Scientist: The target is a transcriptional regulator from Cupriavidus, a kind of protein that controls gene expression, and the sequence may be only one domain of it. The starting binder is a minibinder of 66 residues.
Target: MNTPLNQSALASAVDALGGLSKAATALNVTTNRLANWLKRGVPAERCPDIEAATGVPCEVLRPDVNWQVLRRIPTHVHSNGELQQSVVSGDER
Starting binder: SIAMMIEMAAREYLRLMREGREYVADVKREDGSDKAPDAATAITEAKLTRQNNKLNRLLKLEAALQ

This is the structural model for those sequences.
Amino acid sequence: MNTPLNQSALASAVDALGGLSKAATALNVTTNRLANWLKRGVPAERCPDIEAATGVPCEVLRPDVNWQVLRRIPTHVHSNGELQQSVVSGDER
Amino acid sequence: SIAMMIEMAAREYLRLMREGREYVADVKREDGSDKAPDAATAITEAKLTRQNNKLNRLLKLEAALQ
Repeated sequence: MNTPLNQSALASAVDALGGLSKAATALNVTTNRLANWLKRGVPAERCPDIEAATGVPCEVLRPDVNWQVLRRIPTHVHSNGELQQSVVSGDER
Repeated sequence: SIAMMIEMAAREYLRLMREGREYVADVKREDGSDKAPDAATAITEAKLTRQNNKLNRLLKLEAALQ
């Protein structure tokens, strides 16, 4: 029986990358750490990296995190400078 | 305003994510094993959980004021 945990999508991505060892290399982590993520879930702070490498959405990896609100942040910060993100012009005014 | 509080809370969440990723990387360089990086991850996850709860409370408040 496949686990109904969000790890099913990550496991499929690991298989698509050619198995645990190749996936760990692609994600720049040890195989032990990736195996832990498959068992226990992905740390929230790694979800963007996993999505970028595998295509598995952050919302699937960690549905408890409010990713929609985080993506809305206008990150052209003048005084902070810690996080920058271009305004996407596709929404038109 | 509640919208500004939500924005600030979301910005802090993103800052904590970056800080946590850097913390794990620093600990791994010093320790060379998986045990210290796993502990650093747990610390980071606790911070992110608290901040996510704060963000969710602010979103509930915003909805209640609609």
Where does the binder sit?

Colleague: Two binder helices cover a site built from target helices and the loops beside them. On helix 1, Y13, L14 and M17 meet a largely hydrophobic patch that includes target V65, W67, L70 and I73. On helix 2, L55 and L59 lie against target V69. Charged and polar contacts surround this: binder R21 pairs with target D49, binder D34 with target R33, and binder E45 with target R62, while the side chain of binder N52 hydrogen-bonds to the backbone of target D64. Both chains have an E45, so I name the chain. The structures are models, and every shift in binding is computed, not measured.

Scientist: Take L to F at position 55, on helix 2, where L55 lies against target V69. Would it disrupt binding to the target?

Colleague: Yes, binding is predicted to be badly disrupted, and the reference stays as it is. The model no longer places the complex reliably, so there are no new contacts to read. Perhaps the larger aromatic ring is too bulky beside V69.

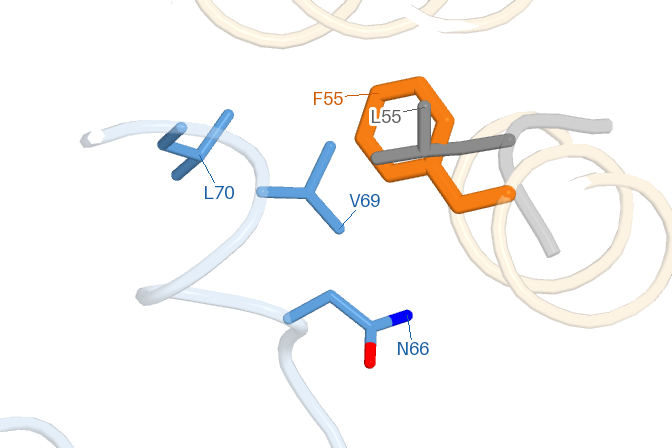
L to F at position 55, with target N66, V69 and L70; the old side chain is gray, the new one orange and the target blue. The close-ups each come from a single predicted structure, whose polar contacts are dashed; only those that persist from model to model count as bonds in the text.

Scientist: Next is T to D at position 44, also on helix 2. T44 rests against target E45. Does the variant retain, exceed or fall short of the reference's binding?

Colleague: It falls far short, by prediction, and the reference is unchanged. Again the complex has no reliable placement. A likely reason is charge: D brings a negative group towards target E45, which is also negative.

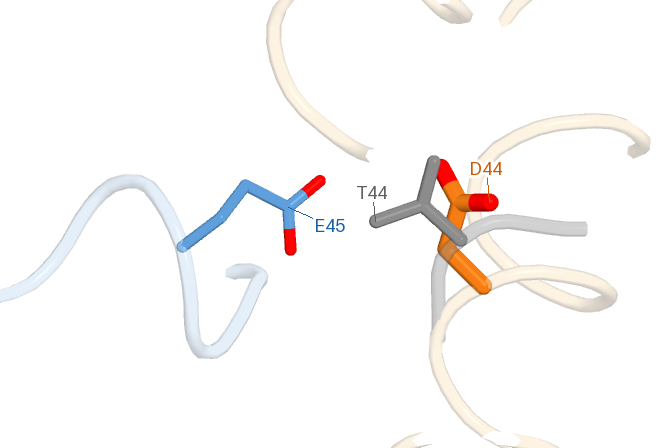
T to D at position 44, beside target E45.

Scientist: Now three changes together: I to E at position 6, A to M at position 10 and N to P at position 52. I6 only grazes target V69, A10 sits against target I73, and N52 holds the backbone of target D64. Does this variant gain or lose affinity?

Colleague: It loses a great deal of predicted affinity, so the reference stands. The binder's position can't be trusted here either, and the three changes can't be separated. One plausible contributor is P52, which has no side-chain amide to hydrogen-bond with and fits poorly inside a helix.

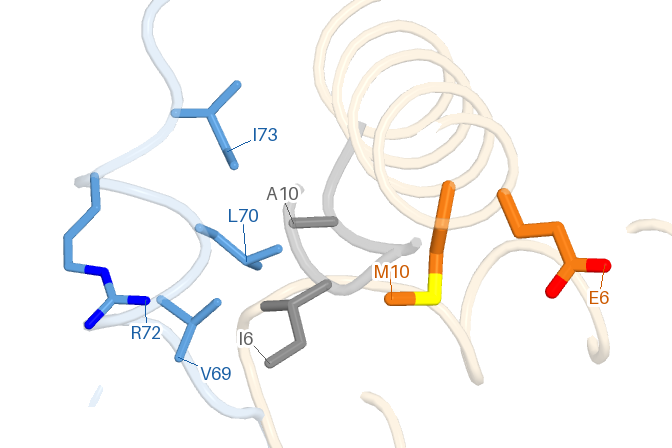
A to M at position 10 and I to E at position 6, laid onto the earlier design's pose, with target V69, L70, R72 and I73.

Scientist: Consider T to E at position 41 on helix 2, where T41 touches target P43. Is it a gain-of-affinity substitution?

Colleague: Yes, predicted affinity improves, and this variant becomes the reference. E41 keeps the contact with P43 and adds a salt bridge to target R33 and a hydrogen bond to target W37. The attraction between E41 and R33 probably outweighs the cost of sitting near target E45, a like charge.

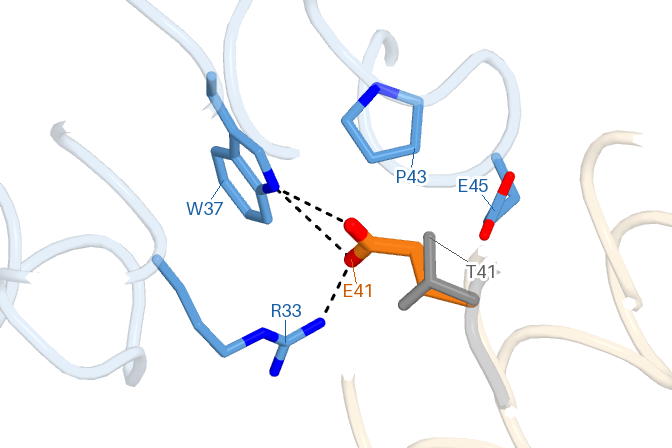
T to E at position 41, with target R33, W37, P43 and E45.

Scientist: Then M to I at position 17, R to E at position 21 and L to Q at position 59. M17 covers target E45, P48 and W67. R21 bonds to the backbone of target E45 and pairs with D49, and L59 lies against target V69. What is the expected outcome?

Colleague: Probably much diminished binding, so the reference holds. I17 keeps only target E45. Q59 still meets V69 and gains a hydrogen bond to target N66, and binder N52 also picks up contacts. The changes aren't isolated, but the reversed charge at 21 is a likely problem, since E21 now faces the negative D49.

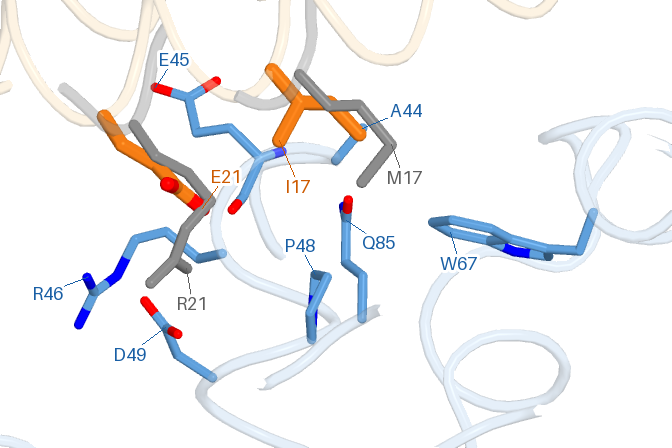
M to I at position 17 and R to E at position 21, with target A44, E45, R46, P48, D49, W67 and Q85.

Scientist: Next, R to L at position 11 with L to F at position 48. R11 rests on target I73, and L48 on target E45. Does the pair undermine what the reference already does well?

Colleague: Yes, the prediction is that it undermines it severely, and the reference remains. With no dependable pose, the contacts don't explain the loss, nor can it be assigned to either change. The extra bulk of F48 is one possibility.

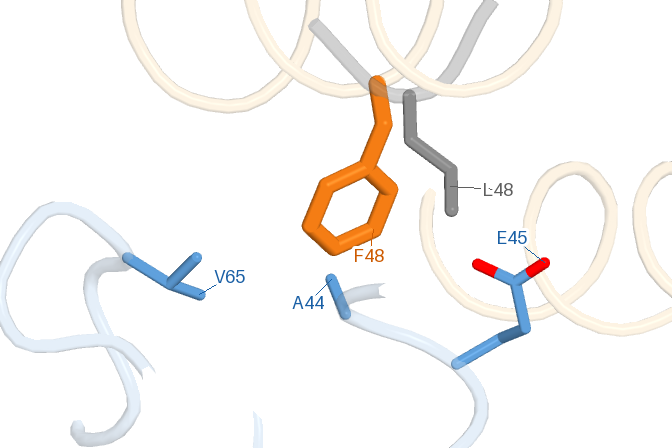
L to F at position 48, with target A44, E45 and V65.

Scientist: Another pair: A to G at position 10, where A10 touches target I73, and T to V at position 44, where T44 touches target E45. Would these disrupt binding?

Colleague: No, they are predicted to enhance it, and this variant is the new reference. G10 has only marginal contact with target L70 and I73, while V44 still rests against target E45. Elsewhere, R21 now lies against target R46, and the side chain of N52 also bonds to the backbone of target N66. Those extra contacts may be the source of the gain, but the two changes aren't separated.

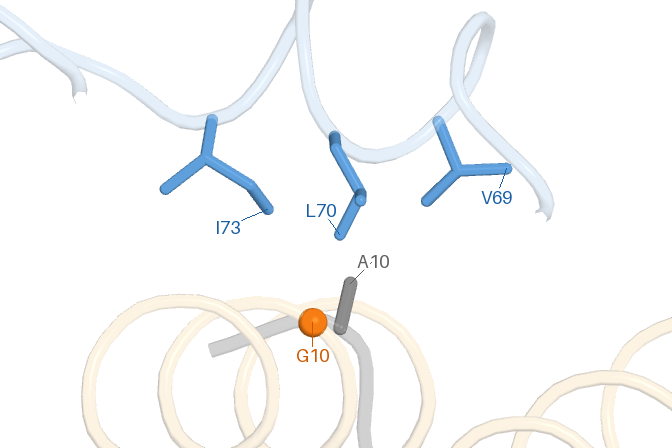
A to G at position 10, with target V69, L70 and I73.

Scientist: What about R to W at position 11 plus R to N at position 29? R11 sits on target I73, and R29 on target T30. Does the variant retain, exceed or fall short of the reference?

Colleague: It falls far short in the predictions, so the reference is kept. W11 still covers I73, but N29 has no lasting contact. Binder D38 swaps its salt bridge with target R33 for a hydrogen bond to target N36, and D34 also loses its packing against R33. Weaker pairing with that positive charge may explain much of the loss.

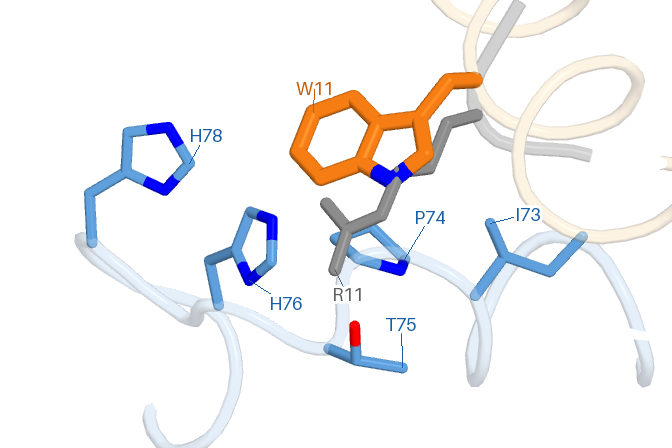
R to W at position 11, with target I73, P74, T75, H76 and H78.

Scientist: Now V to I at position 44 and E to A at position 45. V44 meets target E45. Binder E45 touches target P43, bonds to the backbone of A44 and forms a salt bridge with R62. Does affinity go up or down?

Colleague: Down, by a clear margin in the predictions, and the reference stays. I44 hardly reaches target E45, and A45 reaches nothing. N52 also loses its hydrogen bonds to target N66. The pair isn't resolved, but an uncharged A45 can't pair with R62, which is a likely part of the loss.

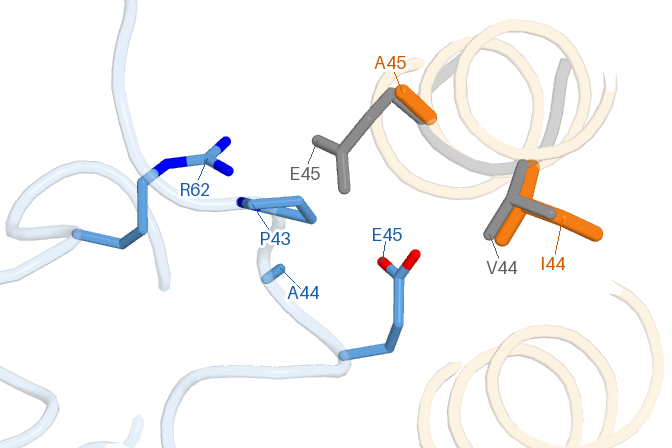
E to A at position 45 and V to I at position 44, with target P43, A44, E45 and R62.

Scientist: Take N to F at position 52 by itself. N52 hydrogen-bonds to target N66 and to the backbone of D64 and N66. Is this a gain-of-affinity substitution?

Colleague: No, it sharply reduces predicted affinity, and the reference is unchanged. F52 lies against target V65 and N66, but all the hydrogen bonds of N52 are gone, along with the one from binder N56 to N66. The likely reason is polarity: a phenyl ring can't replace the amide's hydrogen bonds.

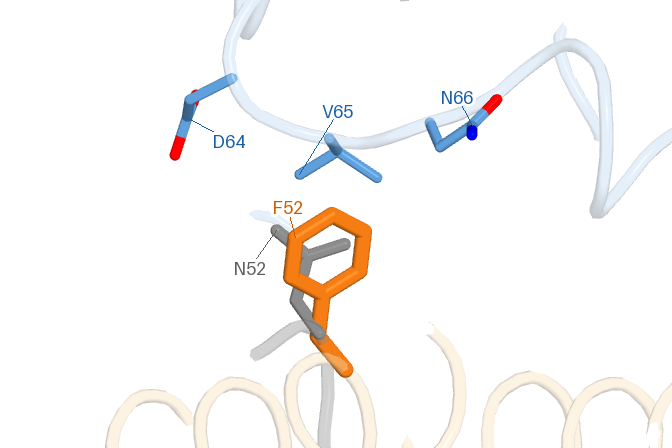
N to F at position 52, with target D64, V65 and N66.

Scientist: Then D to N at position 34. D34 bonds to target T30 and lies against T30 and R33. What is the expected outcome?

Colleague: Probably diminished binding, so the reference stands. N34 keeps every one of those contacts. What it lacks is the negative charge next to the positive R33, which is the likeliest reason.

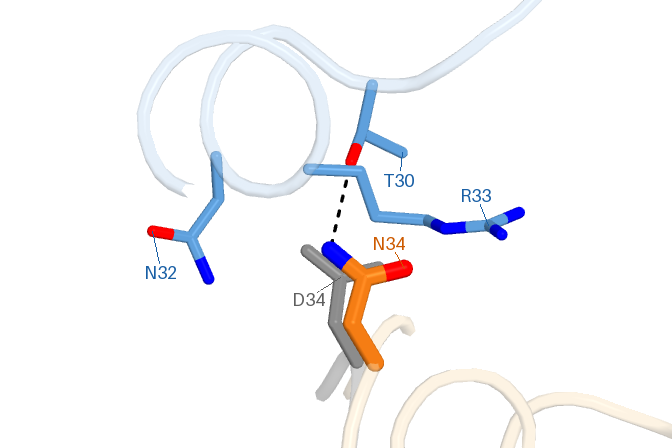
D to N at position 34, with target T30, N32 and R33.

Scientist: Consider E to M at position 45, the residue that touches target P43, bonds to the backbone of A44 and pairs with R62. Does it undermine the reference?

Colleague: Yes, heavily, according to the predictions, and the reference remains. M45 still covers P43, but the hydrogen bond and the salt bridge are lost. Since M carries no charge, it probably leaves R62 without its partner, as A45 did.

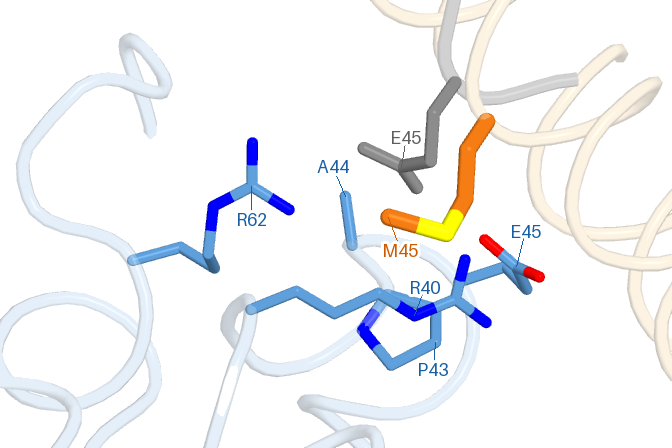
E to M at position 45, with target R40, P43, A44, E45 and R62.

Scientist: And R to H at position 21? R21 rests on target E45 and R46 and forms a salt bridge with D49. Would the change disrupt binding?

Colleague: Yes, binding is predicted to be weaker, and the reference is kept. H21 stays against E45 and R46 but loses the salt bridge. H is mostly neutral near physiological pH, so it is probably a poorer partner for D49.

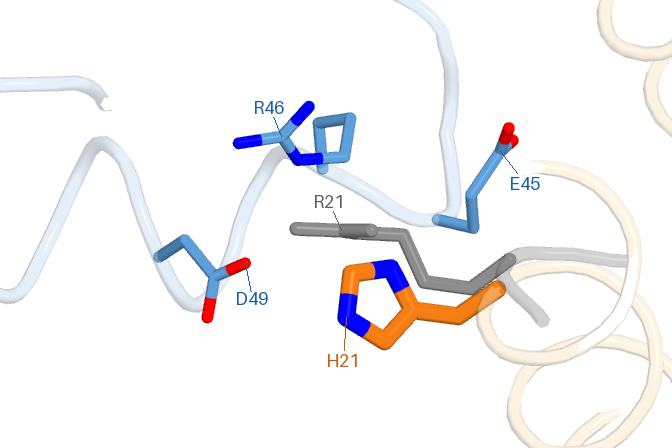
R to H at position 21, with target E45, R46 and D49.

Scientist: Next, N to T at position 56, where N56 hydrogen-bonds to target N66. Does the variant retain, exceed or fall short of the reference?

Colleague: It exceeds it in the predictions and becomes the reference. T56 makes the same hydrogen bond to N66, so the listed contacts don't explain the improvement.

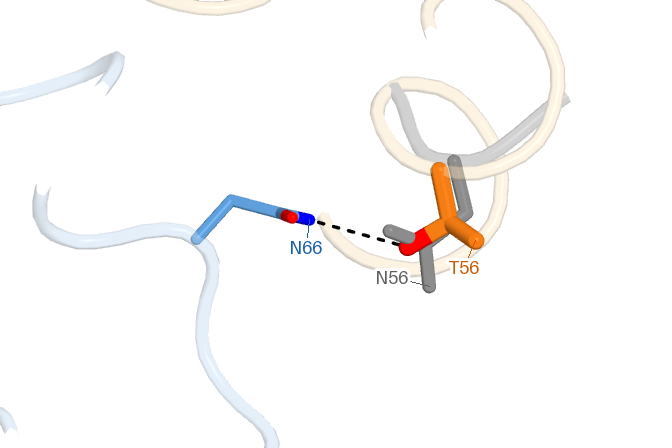
N to T at position 56, with target N66.

Scientist: Three more together: G to A at position 10, E to G at position 41 and L to M at position 59. G10 is marginal to target L70 and I73. E41 meets R33, W37 and P43, and L59 covers N66 and V69. Does affinity rise or fall?

Colleague: It falls steeply in the predictions, and the reference stays. The whole pose shifts. A10 touches I73 and M59 keeps its contacts, but G41 touches nothing. The effects can't be divided, though G41 has no side chain to reach R33 or W37, a probable contributor.

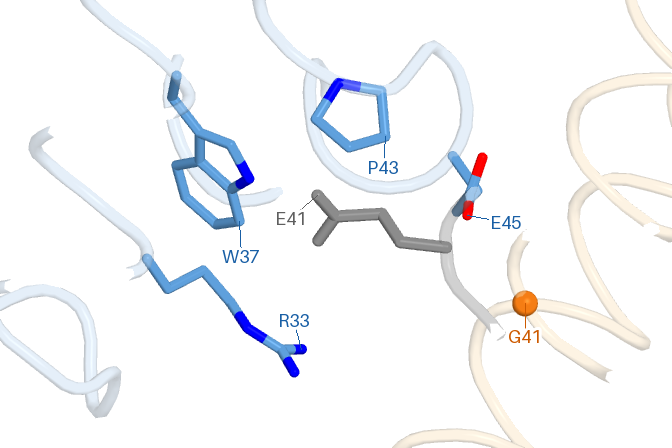
E to G at position 41, with target R33, W37, P43 and E45.

Scientist: Now E to W at position 7, R to N at position 21 and E to D at position 41. E7 just grazes target I73 and P74, R21 pairs with D49, and E41 meets R33, W37 and P43. Is this variant a gain of affinity?

Colleague: No, predicted affinity drops sharply, so the reference holds. The pose moves again. W7 covers I73 and P74, and D41 keeps the salt bridge with R33 but loses W37 and P43. N21 bonds to the backbone of target E45 yet, being uncharged, can't form the salt bridge with D49. That may matter, but no change is tested alone.

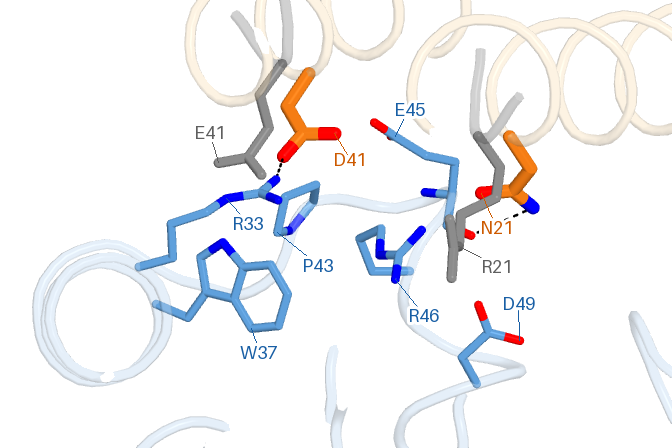
E to D at position 41 and R to N at position 21, with target R33, W37, P43, E45, R46 and D49.

Scientist: What is the expected outcome of P to A at position 37, where P37 only brushes target R33?

Colleague: Probably unchanged binding, and the reference stays in place. A37 sits more firmly against R33, but a small, uncharged side chain probably adds little there.

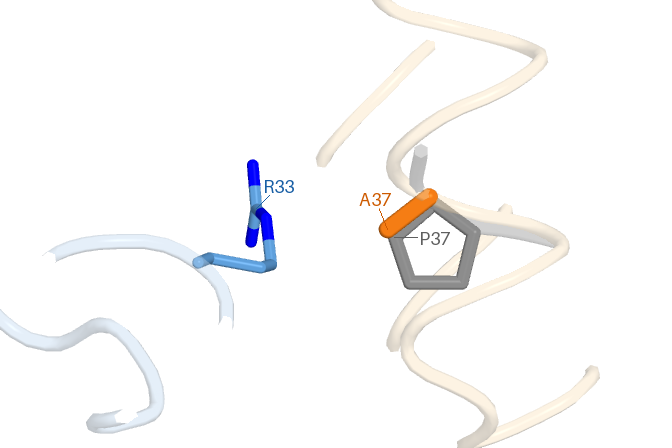
P to A at position 37, with target R33.

Scientist: Try that same P to A at position 37 with K to Q at position 28 and A to R at position 46. In the reference, neither K28 nor binder A46 has a lasting target contact. Does the combination undermine the reference?

Colleague: No, it is predicted to build on it, and it becomes the new reference, A37 included. Q28 hydrogen-bonds to target R33, A37 rests against R33, and binder R46 touches nothing. P to A alone made no difference, so the gain probably needs one or both of the other changes. Removing a positive charge near R33 is a reasonable explanation.

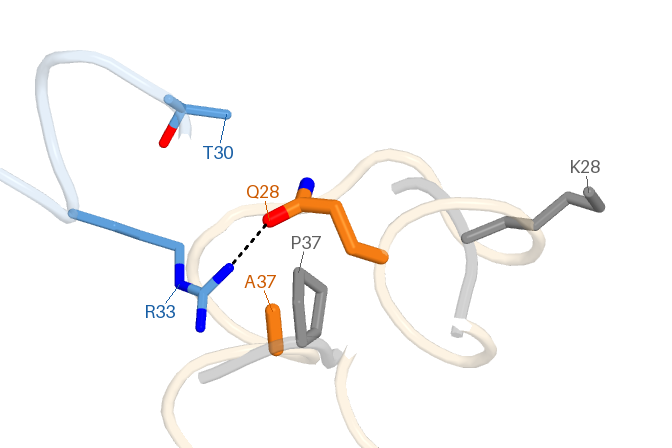
K to Q at position 28 and P to A at position 37, with target T30 and R33.

Scientist: And Q to K at position 28, E to T at position 41 and K to E at position 60? Q28 bonds to target R33, E41 meets R33, W37 and P43, and K60 touches nothing. Would they disrupt binding?

Colleague: No, binding looks undisturbed in the predictions, and the reference is retained. K28 bonds to the backbone of target N28, T41 keeps P43 and a hydrogen bond to R33, and E60 touches nothing. Binder E45 regains its bond to the backbone of A44. These polar contacts may offset the lost salt bridge at 41.

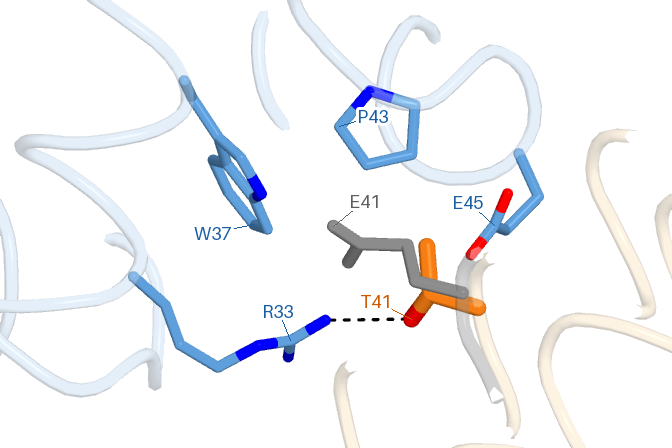
E to T at position 41, with target R33, W37, P43 and E45.

Scientist: Which design is best overall, then?

Colleague: The variant with Q28, A37 and R46, which also carries G10, E41, V44 and T56 from earlier. It is predicted to bind far better than the starting design, though whether it really binds is unknown.
Final binder: SIAMMIEMAGREYLRLMREGREYVADVQREDGSDKAADAAEAIVERKLTRQNNKLTRLLKLEAALQ

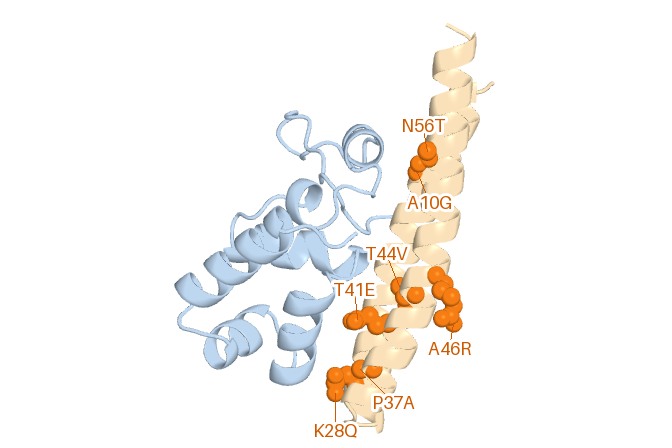
The whole final complex, with the target in pale blue, the binder in pale orange and the side chains that differ from the start as orange spheres.

Scientist: So what does this target want from a binder?

Colleague: The predictions favor charges matched to the target's own. Position 21 wants a positive R facing D49: H is worse alone, and E and N appear only in losing combinations. Position 45 wants a negative E for R62, and position 34 a negative D beside R33. At 41, E improves on T when tested alone, yet T costs nothing in a later combination, so E is a preference and not a requirement. Near R33, Q28 looks useful, but it was never tested alone.

Position 52 wants N, whose amide bonds to N66 and the backbone around it. T suits 56, for reasons the contacts don't show. Between the charges, Y13, L14, M17, L48, L55 and L59 supply the hydrophobic cover. Of these, only L55 has a clean test, and it argues against a bulkier F.

What to avoid, then, is a negative charge at 44, where uncharged V appears in an improved pair, a hydrophobic residue at 45 or 52, and the loss of charge at 21 or 34. The predictions also show that keeping a contact is not enough: N34 touches everything D34 does and still ranks lower.